The starting design was an 89-residue minibinder that laid its β-sheet across helices and a loop of the target, a DinB-like domain-containing protein from Chloroflexota.

Target sequence: MNTFLQQHGEVYHETQVMREQLMDILSDSDLAFTPGGSNPTLGEICKEMGEVEYAYIGSLKLLKMDWSYRNPEAGLAGSVAQLKAWYSKLDEQLKVTMEGLTDEDLTKMIDRGWSLPVATQLHIYREALLIYAGKIAVYVKTMGKTMPPQMQSWIG

Starting binder sequence: SRERRLRLFRRIKRLARRFEDDIFFSQFGDNYFSFVTSDGHNSLIVILYDDDKFLALVAIRGNRGFFKADSEDELMSSLRKTIEEFLSS

This is the structural model for those sequences.
């Protein structure tokens, strides 16, 4: 187990669980919700979250960030079942990738338009999860739904 | 405009610094502003959903508030009041 996982694995997992719990309380019809204006639907946000995770996983392997990936699966942003299945694959892939990193790997530099260590890239993905959780918490509150437990504990 | 949204973001960021005892993560988005501490326990989220209409969520030290605002002035007044109340509890 590398030093990143030894020091930060628990808080990383606690951050990741918010999306899992969110999927457990949503219906397909909830994914169509938007507060209005030019805001995305909840389903579009959920699809973007998976595409972001895919990009981060690739960056850990290739040491370069590539934002071009888009999941072509039809109906994905409207289906809780499809999102859960996809997230399960992504989360397993991320887990295997993170567990395979040596302490030397954590110091290697990733190019994302500016350069930073792999360890820093892992912290930045957790930041992205927190930022998404905040936006989604506003959607959940606006919809009048009960906040999932970890989101209630952390974001509100 | 983007310039107007940036000015509003900076005003809100000054309010968020009142609970900045830890590292917080901030994002200036097209339709939202977010400020979340690294431990996830304090947050201030604003979504812009129409011309001059806002949804706001504030979570500080176990206190939680959620409100709508129909102007920047109402948003800022409500945010200040909510943050003051939560910091004093």
């Amino acid at each position: 187990m590398n030093t990143f996982l030894q020091q930060h694995g628990e808080v990383y997992h606690e951050t990741q669980v918010m999306r899992e719990q969110l999927m457990d309380i949503l219906s397909d019809s909830d994914l169509a919700f938007t507060p209005g204006g030019s805001n995305p639907t909840l389903g579009e946000i959920c699809k973007e979250m998976g595409e972001v995770e895919y990009a981060y996983i690739g960056s850990l392997k290739l040491l370069k960030m590539d934002w071009s990936y888009r999941n072509p699966e039809a109906g994905l942003a409207g289906s809780v079942a499809q999102l859960k299945a996809w997230y399960s694959k992504l989360d397993e892939q991320l887990k295997v990738t993170m567990e395979g990193l040596t302490d030397e790997d954590l110091t290697k530099m990733i190019d994302r338009g500016w350069s930073l260590p792999v360890a820093t890239q892992l912290h930045i993905y957790r930041e992205a999860l927190l930022i998404y959780a905040g936006k989604i918490a506003v959607y959940v509150k606006t919809m009048g739904k009960t906040m999932p437990p970890q989101m209630q504990s952390w974001i509100g | 405009s983007r310039e107007r949204r940036l000015r509003l973001f900076r005003r809100i960021k000054r309010l968020a610094r009142r609970f900045e005892d830890d590292i917080f993560f901030s994002q200036f988005g097209d339709n939202y502003f977010s400020f979340v501490t690294s431990d996830g326990h304090n947050s201030l989220i604003v979504i812009l959903y129409d011309d001059d209409k806002f949804l706001a969520l504030v979570a500080i030290r176990g206190n939680r508030g959620f409100f709508k605002a129909d102007s920047e002035d109402e948003l800022m007044s409500s945010l200040r009041k909510t943050i003051e109340e939560f910091l004093s509890s």

All structures and outcomes here were computed by a predictive model, and real binding may differ.

Binder residues I45, I47, L55 and L57, on the third and fourth strands, surrounded target V138. From the first and second strands, F25, Q27 and Y32 met target I131, while R64 and F66 on the fifth covered target Q152, G156, K141 and T142. Hydrogen bonds tied the binder to the target's G37–N39 loop, R126 and C-terminal end. This design served as the current lead, the best so far, on which edits were made.

The first design combined F25->Q with I45->Y and scored far below the current lead. F25 had rested on target E127, L130 and I131, and I45 on target G134 and V138. No reliable placement emerged for the variant, so the cause is uncertain: glutamine may have covered a largely nonpolar patch poorly, or tyrosine may have been too bulky.

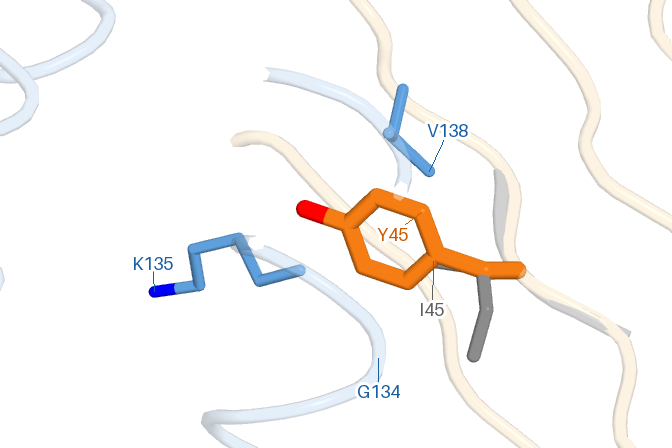
I45->Y overlaid on the earlier pose, with the old side chain gray, the new one orange, and target G134, K135 and V138 blue. Only one of the repeated predictions is pictured each time, with dashes for its possible hydrogen bonds; the text goes by what most predictions agree on, which may be fewer bonds.

Y49->E with R64->K also scored far below the lead. Y49 had leaned on target P35, and R64 had hydrogen-bonded to the backbone of target Q152. The new arrangement was uncertain, but glutamate plausibly made a poor substitute for an aromatic ring against proline, and lysine kept arginine's charge without its hydrogen-bonding geometry.

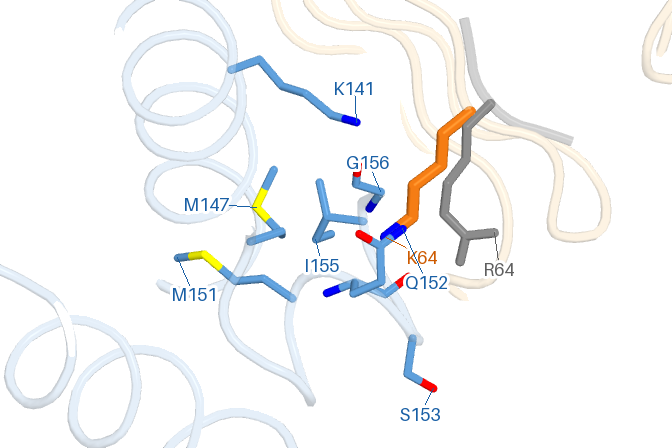
R64->K overlaid on the earlier pose, near target Q152, S153 and G156.

Pairing S34->N with L55->N put the design far below the lead. S34 had only grazed target I131, whereas L55 had nestled among target P35, V138 and T142. A polar amide may have been costly in that nook, although the variant could not be positioned well enough to tell.

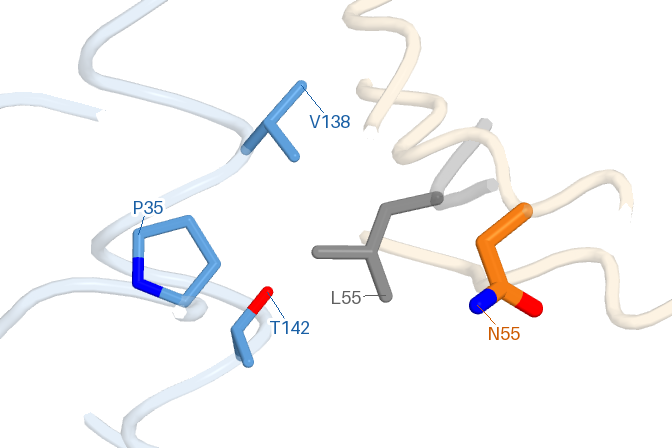
L55->N in the earlier pose, with target P35, V138 and T142.

The next design, F25->I with V36->M, scored far below the lead. Both edits preserved nonpolar character while changing shape. Isoleucine removed the flat ring lying on target L130 and I131, and methionine lengthened a side chain that had just reached target L130 and I155. With the binding mode unresolved, neither could be singled out.

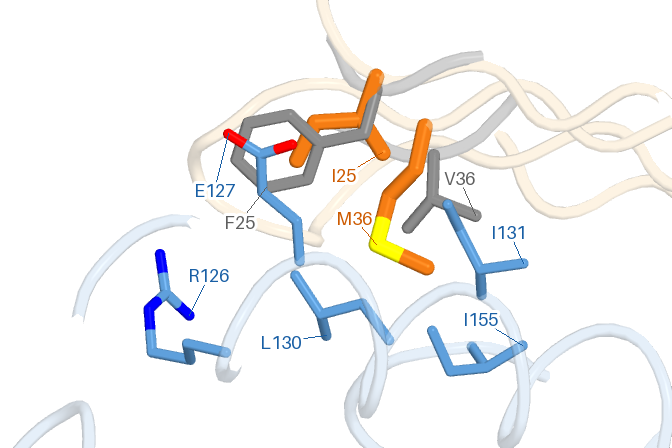
F25->I and V36->M in the earlier pose, beside target E127, L130, I131 and I155.

With Q27->F and R64->L, the design fell far below the lead. Q27 had contacted target I131, and R64 target Q152 and G156. Leucine could not supply arginine's side-chain hydrogen bond, and phenylalanine may have crowded target I131, but no dependable complex was available to check either idea.

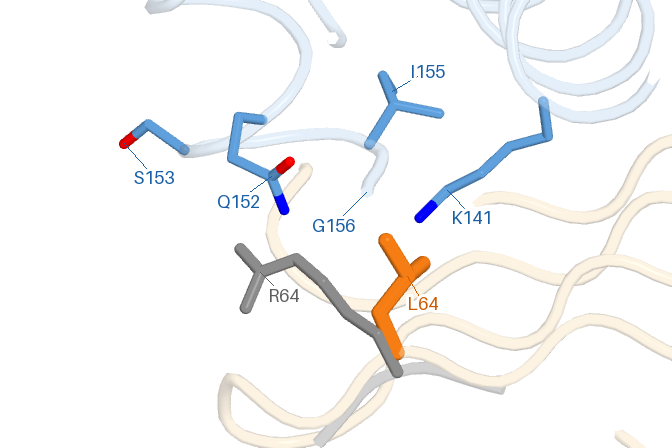
R64->L overlaid on the earlier pose, near target Q152, I155 and G156.

Y32->R and I45->T together scored far below the lead. Y32 had lain against target I131 and K135, so arginine may have brought like charges together. Threonine offered less nonpolar surface to target G134 and V138. Again, the variant's placement remained in doubt.

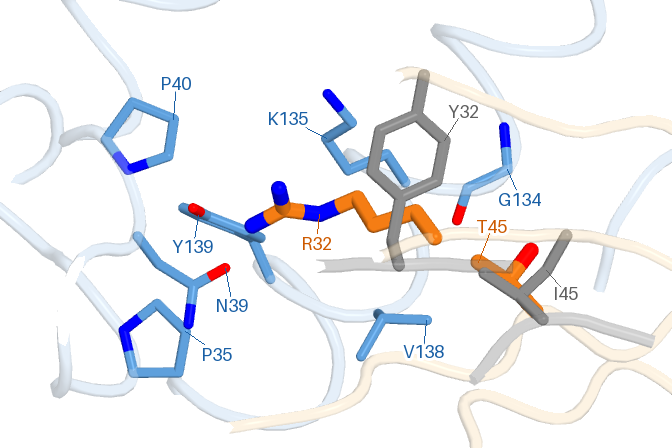
Y32->R and I45->T in the earlier pose, with target G134, K135 and V138.

A design carrying F25->M and F66->T came in far below the lead. It exchanged the rings beside target L130 and I131, and beside target K141 and T142, for a flexible chain and a small polar group. Lost packing was a reasonable suspect, though the prediction settled on no clear arrangement.

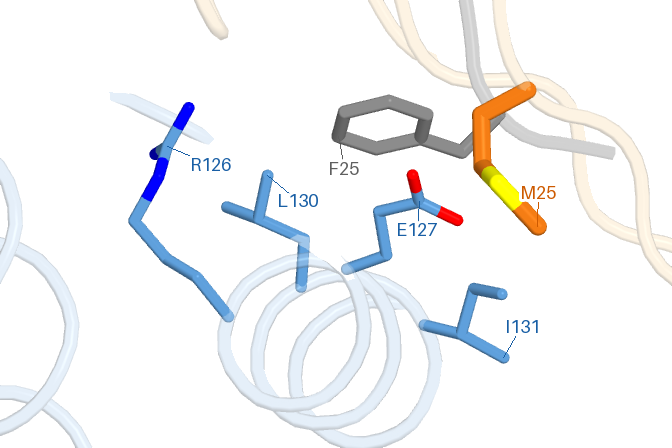
F25->M in the earlier pose, beside target E127, L130 and I131.

I47->M with L48->I scored far below the lead, which was still the starting design. I47 had pressed on target V138 and Y139, and the backbone of L48 had hydrogen-bonded to target N39. Even these mild edits left the binder without a trustworthy placement, suggesting sensitivity to side-chain shape along the third strand.

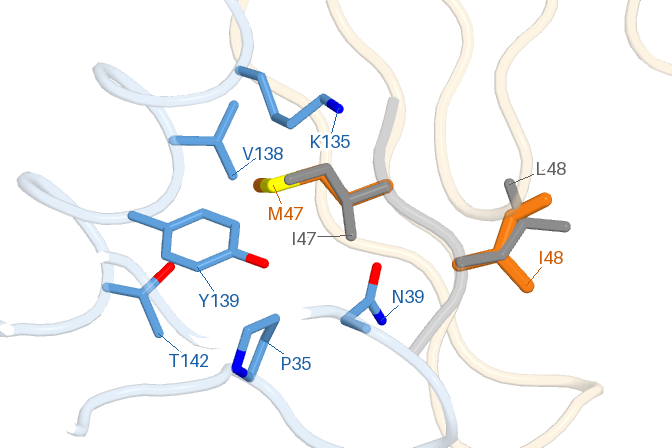
I47->M and L48->I in the earlier pose, with target N39, V138 and Y139.

S34->A with D50->V scored above the current lead and replaced it. A34, like the serine, only brushed target I131. D50 had made no lasting contact, but V50 settled against target P35 and G36, a loop surface suited to a compact nonpolar group.

The binder also shifted. Its L44, V46 and L48 gained contacts with target I155, G134 and K135, respectively, while hydrogen bonds from binder S38 to target R126, and from binder G40 and S43 to target I155, disappeared. The new packing may have outweighed those losses, although neither edit was tested alone.

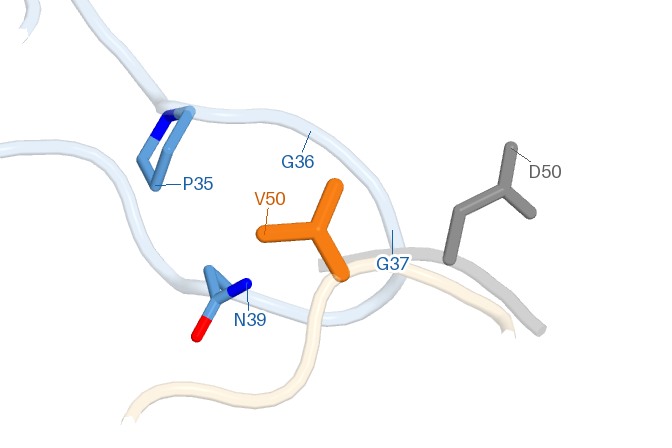
D50->V beside target P35, G36, G37 and N39.

Made on this new lead, V46->E with V50->A scored far below it. E46 still lay against target G134 and V138 and also touched K135, but formed no salt bridge, so its charge may have been partly buried without compensation. A50 met target P35 and G36 with a smaller side chain, and binder N31 lost its hydrogen bond to the backbone of target S38.

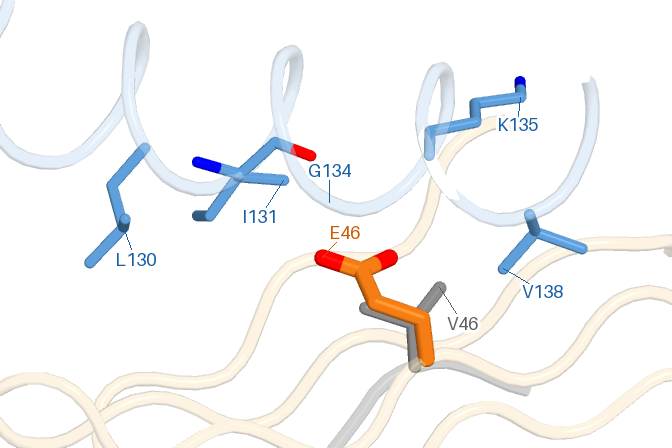
V46->E with target G134, K135 and V138.

Y32->E and L48->Q scored about level with the lead and were not kept. E32 formed a salt bridge with target K135 but gave up target I131. Q48 hydrogen-bonded to target N39 and stayed on V138, while leaving K135 and Y139. Elsewhere, contacts appeared with target E127, L130 and W154, and the bond to the backbone of target S38 was lost. Gains and losses apparently cancelled.

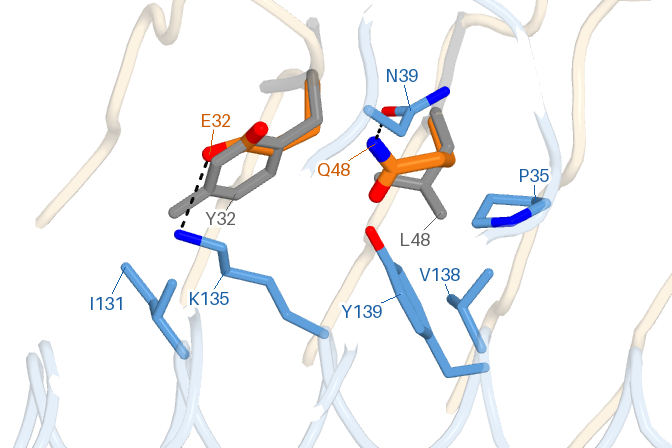
L48->Q and Y32->E among target N39, I131, K135 and Y139.

The design with F25->L and G40->F scored above the lead, and both edits were carried forward. In the shifted pose F25 had lacked a consistent partner, whereas L25 reached target E127 and I131, perhaps because leucine fitted that helix face more easily. G40 had skimmed target R126, and F40 made no sustained contact, leaving its contribution unexplained. Binder R64 gained contact with target S153, while binder L48 lost target K135.

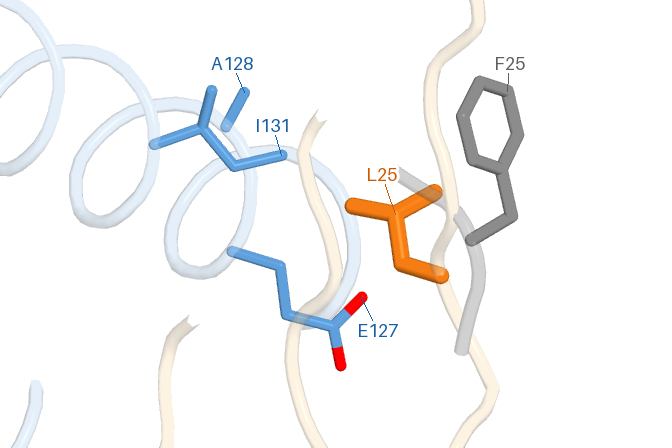
F25->L beside target E127, A128 and I131.

Combining N31->E with D51->Y dropped the design far below the lead. N31 had hydrogen-bonded to both the backbone and side chain of target S38; E31 merely rested on target S38 and N39. Glutamate is longer and lacks asparagine's amide donor, which may explain the loss. Position 51 hardly met target G37 before or after. Binder L57 and R64 also lost contact with target V138 and S153, respectively.

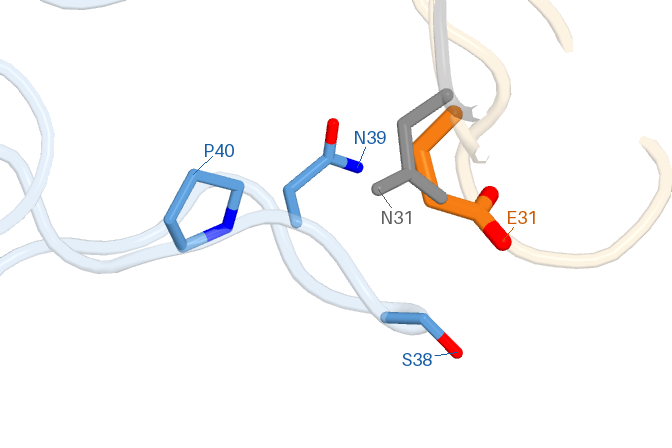
N31->E near target S38, N39 and P40.

V46->L with R64->V scored above the current lead and became its successor. L46 kept valine's contacts with target G134 and K135, possibly filling the space over the glycine more fully. V64 retained target I155 and G156 but surrendered arginine's contacts with target Q152 through W154, including its hydrogen bonds. Binder L44 also left target I131. Arginine's bonds were evidently dispensable in this setting, though the gain could have come from either edit.

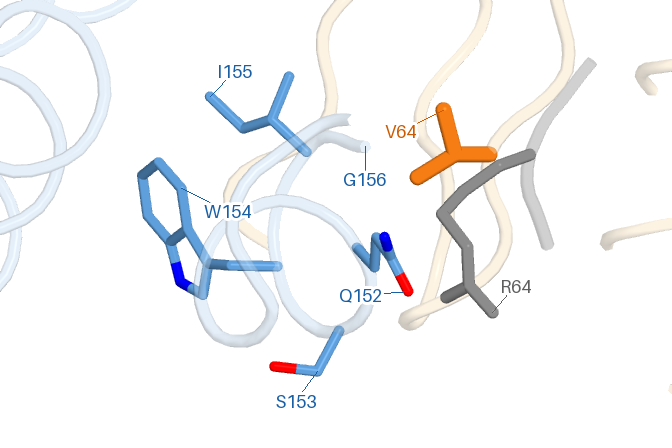
R64->V alongside target Q152 through G156.

L25->F with F66->L scored below the lead. The restored F25 touched target I124 and I131 as well as E127, but binder V36 lost its contact with target E127. L66 met the same target residues as the ring it replaced, V138 and K141, perhaps covering them less fully. The contacts gave no clear explanation, and touching more of the target at position 25 did not ensure a gain.

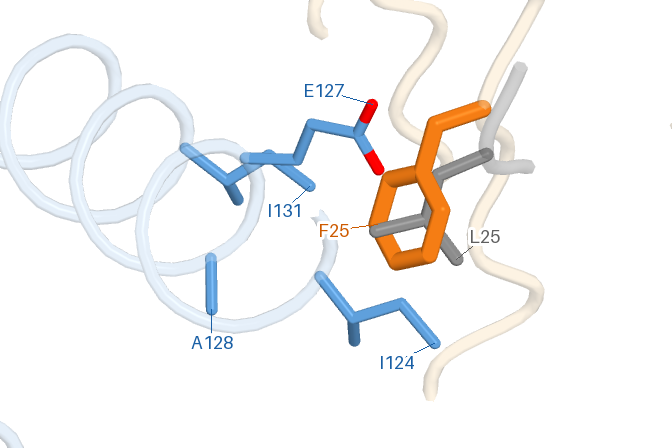
L25->F beside target I124, E127 and I131.

The best design overall therefore carried F25->L, S34->A, G40->F, V46->L, D50->V and R64->V. It scored far above the starting design, and its interface was predicted with confidence.

Final binder sequence: SRERRLRLFRRIKRLARRFEDDIFLSQFGDNYFAFVTSDFHNSLILILYVDDKFLALVAIRGNVGFFKADSEDELMSSLRKTIEEFLSS

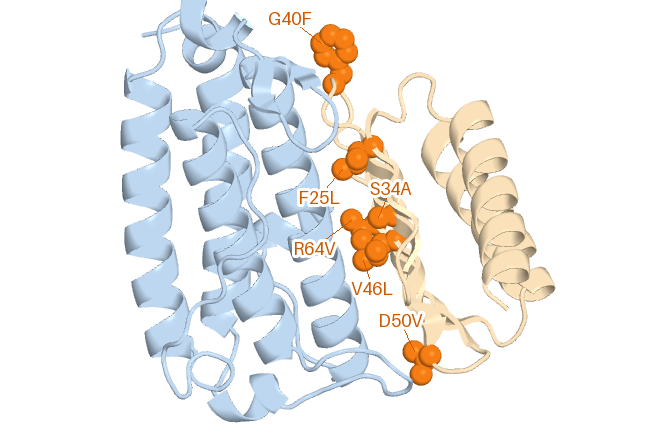
The final complex, with the target pale blue, the binder pale orange, and side chains that differ from the start as orange spheres.

For this target, the predictions favored a largely nonpolar sheet face. At its center, binder L46, L48, L55, L57 and F66 covered target G134, K135, V138, Y139 and K141. Compact aliphatic side chains served the margins: binder V50 on target P35 and G36, binder A59 and V64 at target I155, and binder L25, A34 and V36 along target E127 to I131. Short polar residues suited the binder's loops, where N31, S38 and N42 hydrogen-bonded to target N39, E127 and R126, respectively. Polar replacements at binder positions 32 and 48 were tolerated together, each finding a partner, but brought no advantage.

The predictions disfavored designs with glutamate at binder position 31 or 46, asparagine at 55, or a smaller side chain in place of F66. Because every edit came paired with another, and some were tried only before the pose shifted, these preferences were tentative. Overall, the models favored well-fitted nonpolar side chains in the center, with polar groups placed where they had a partner.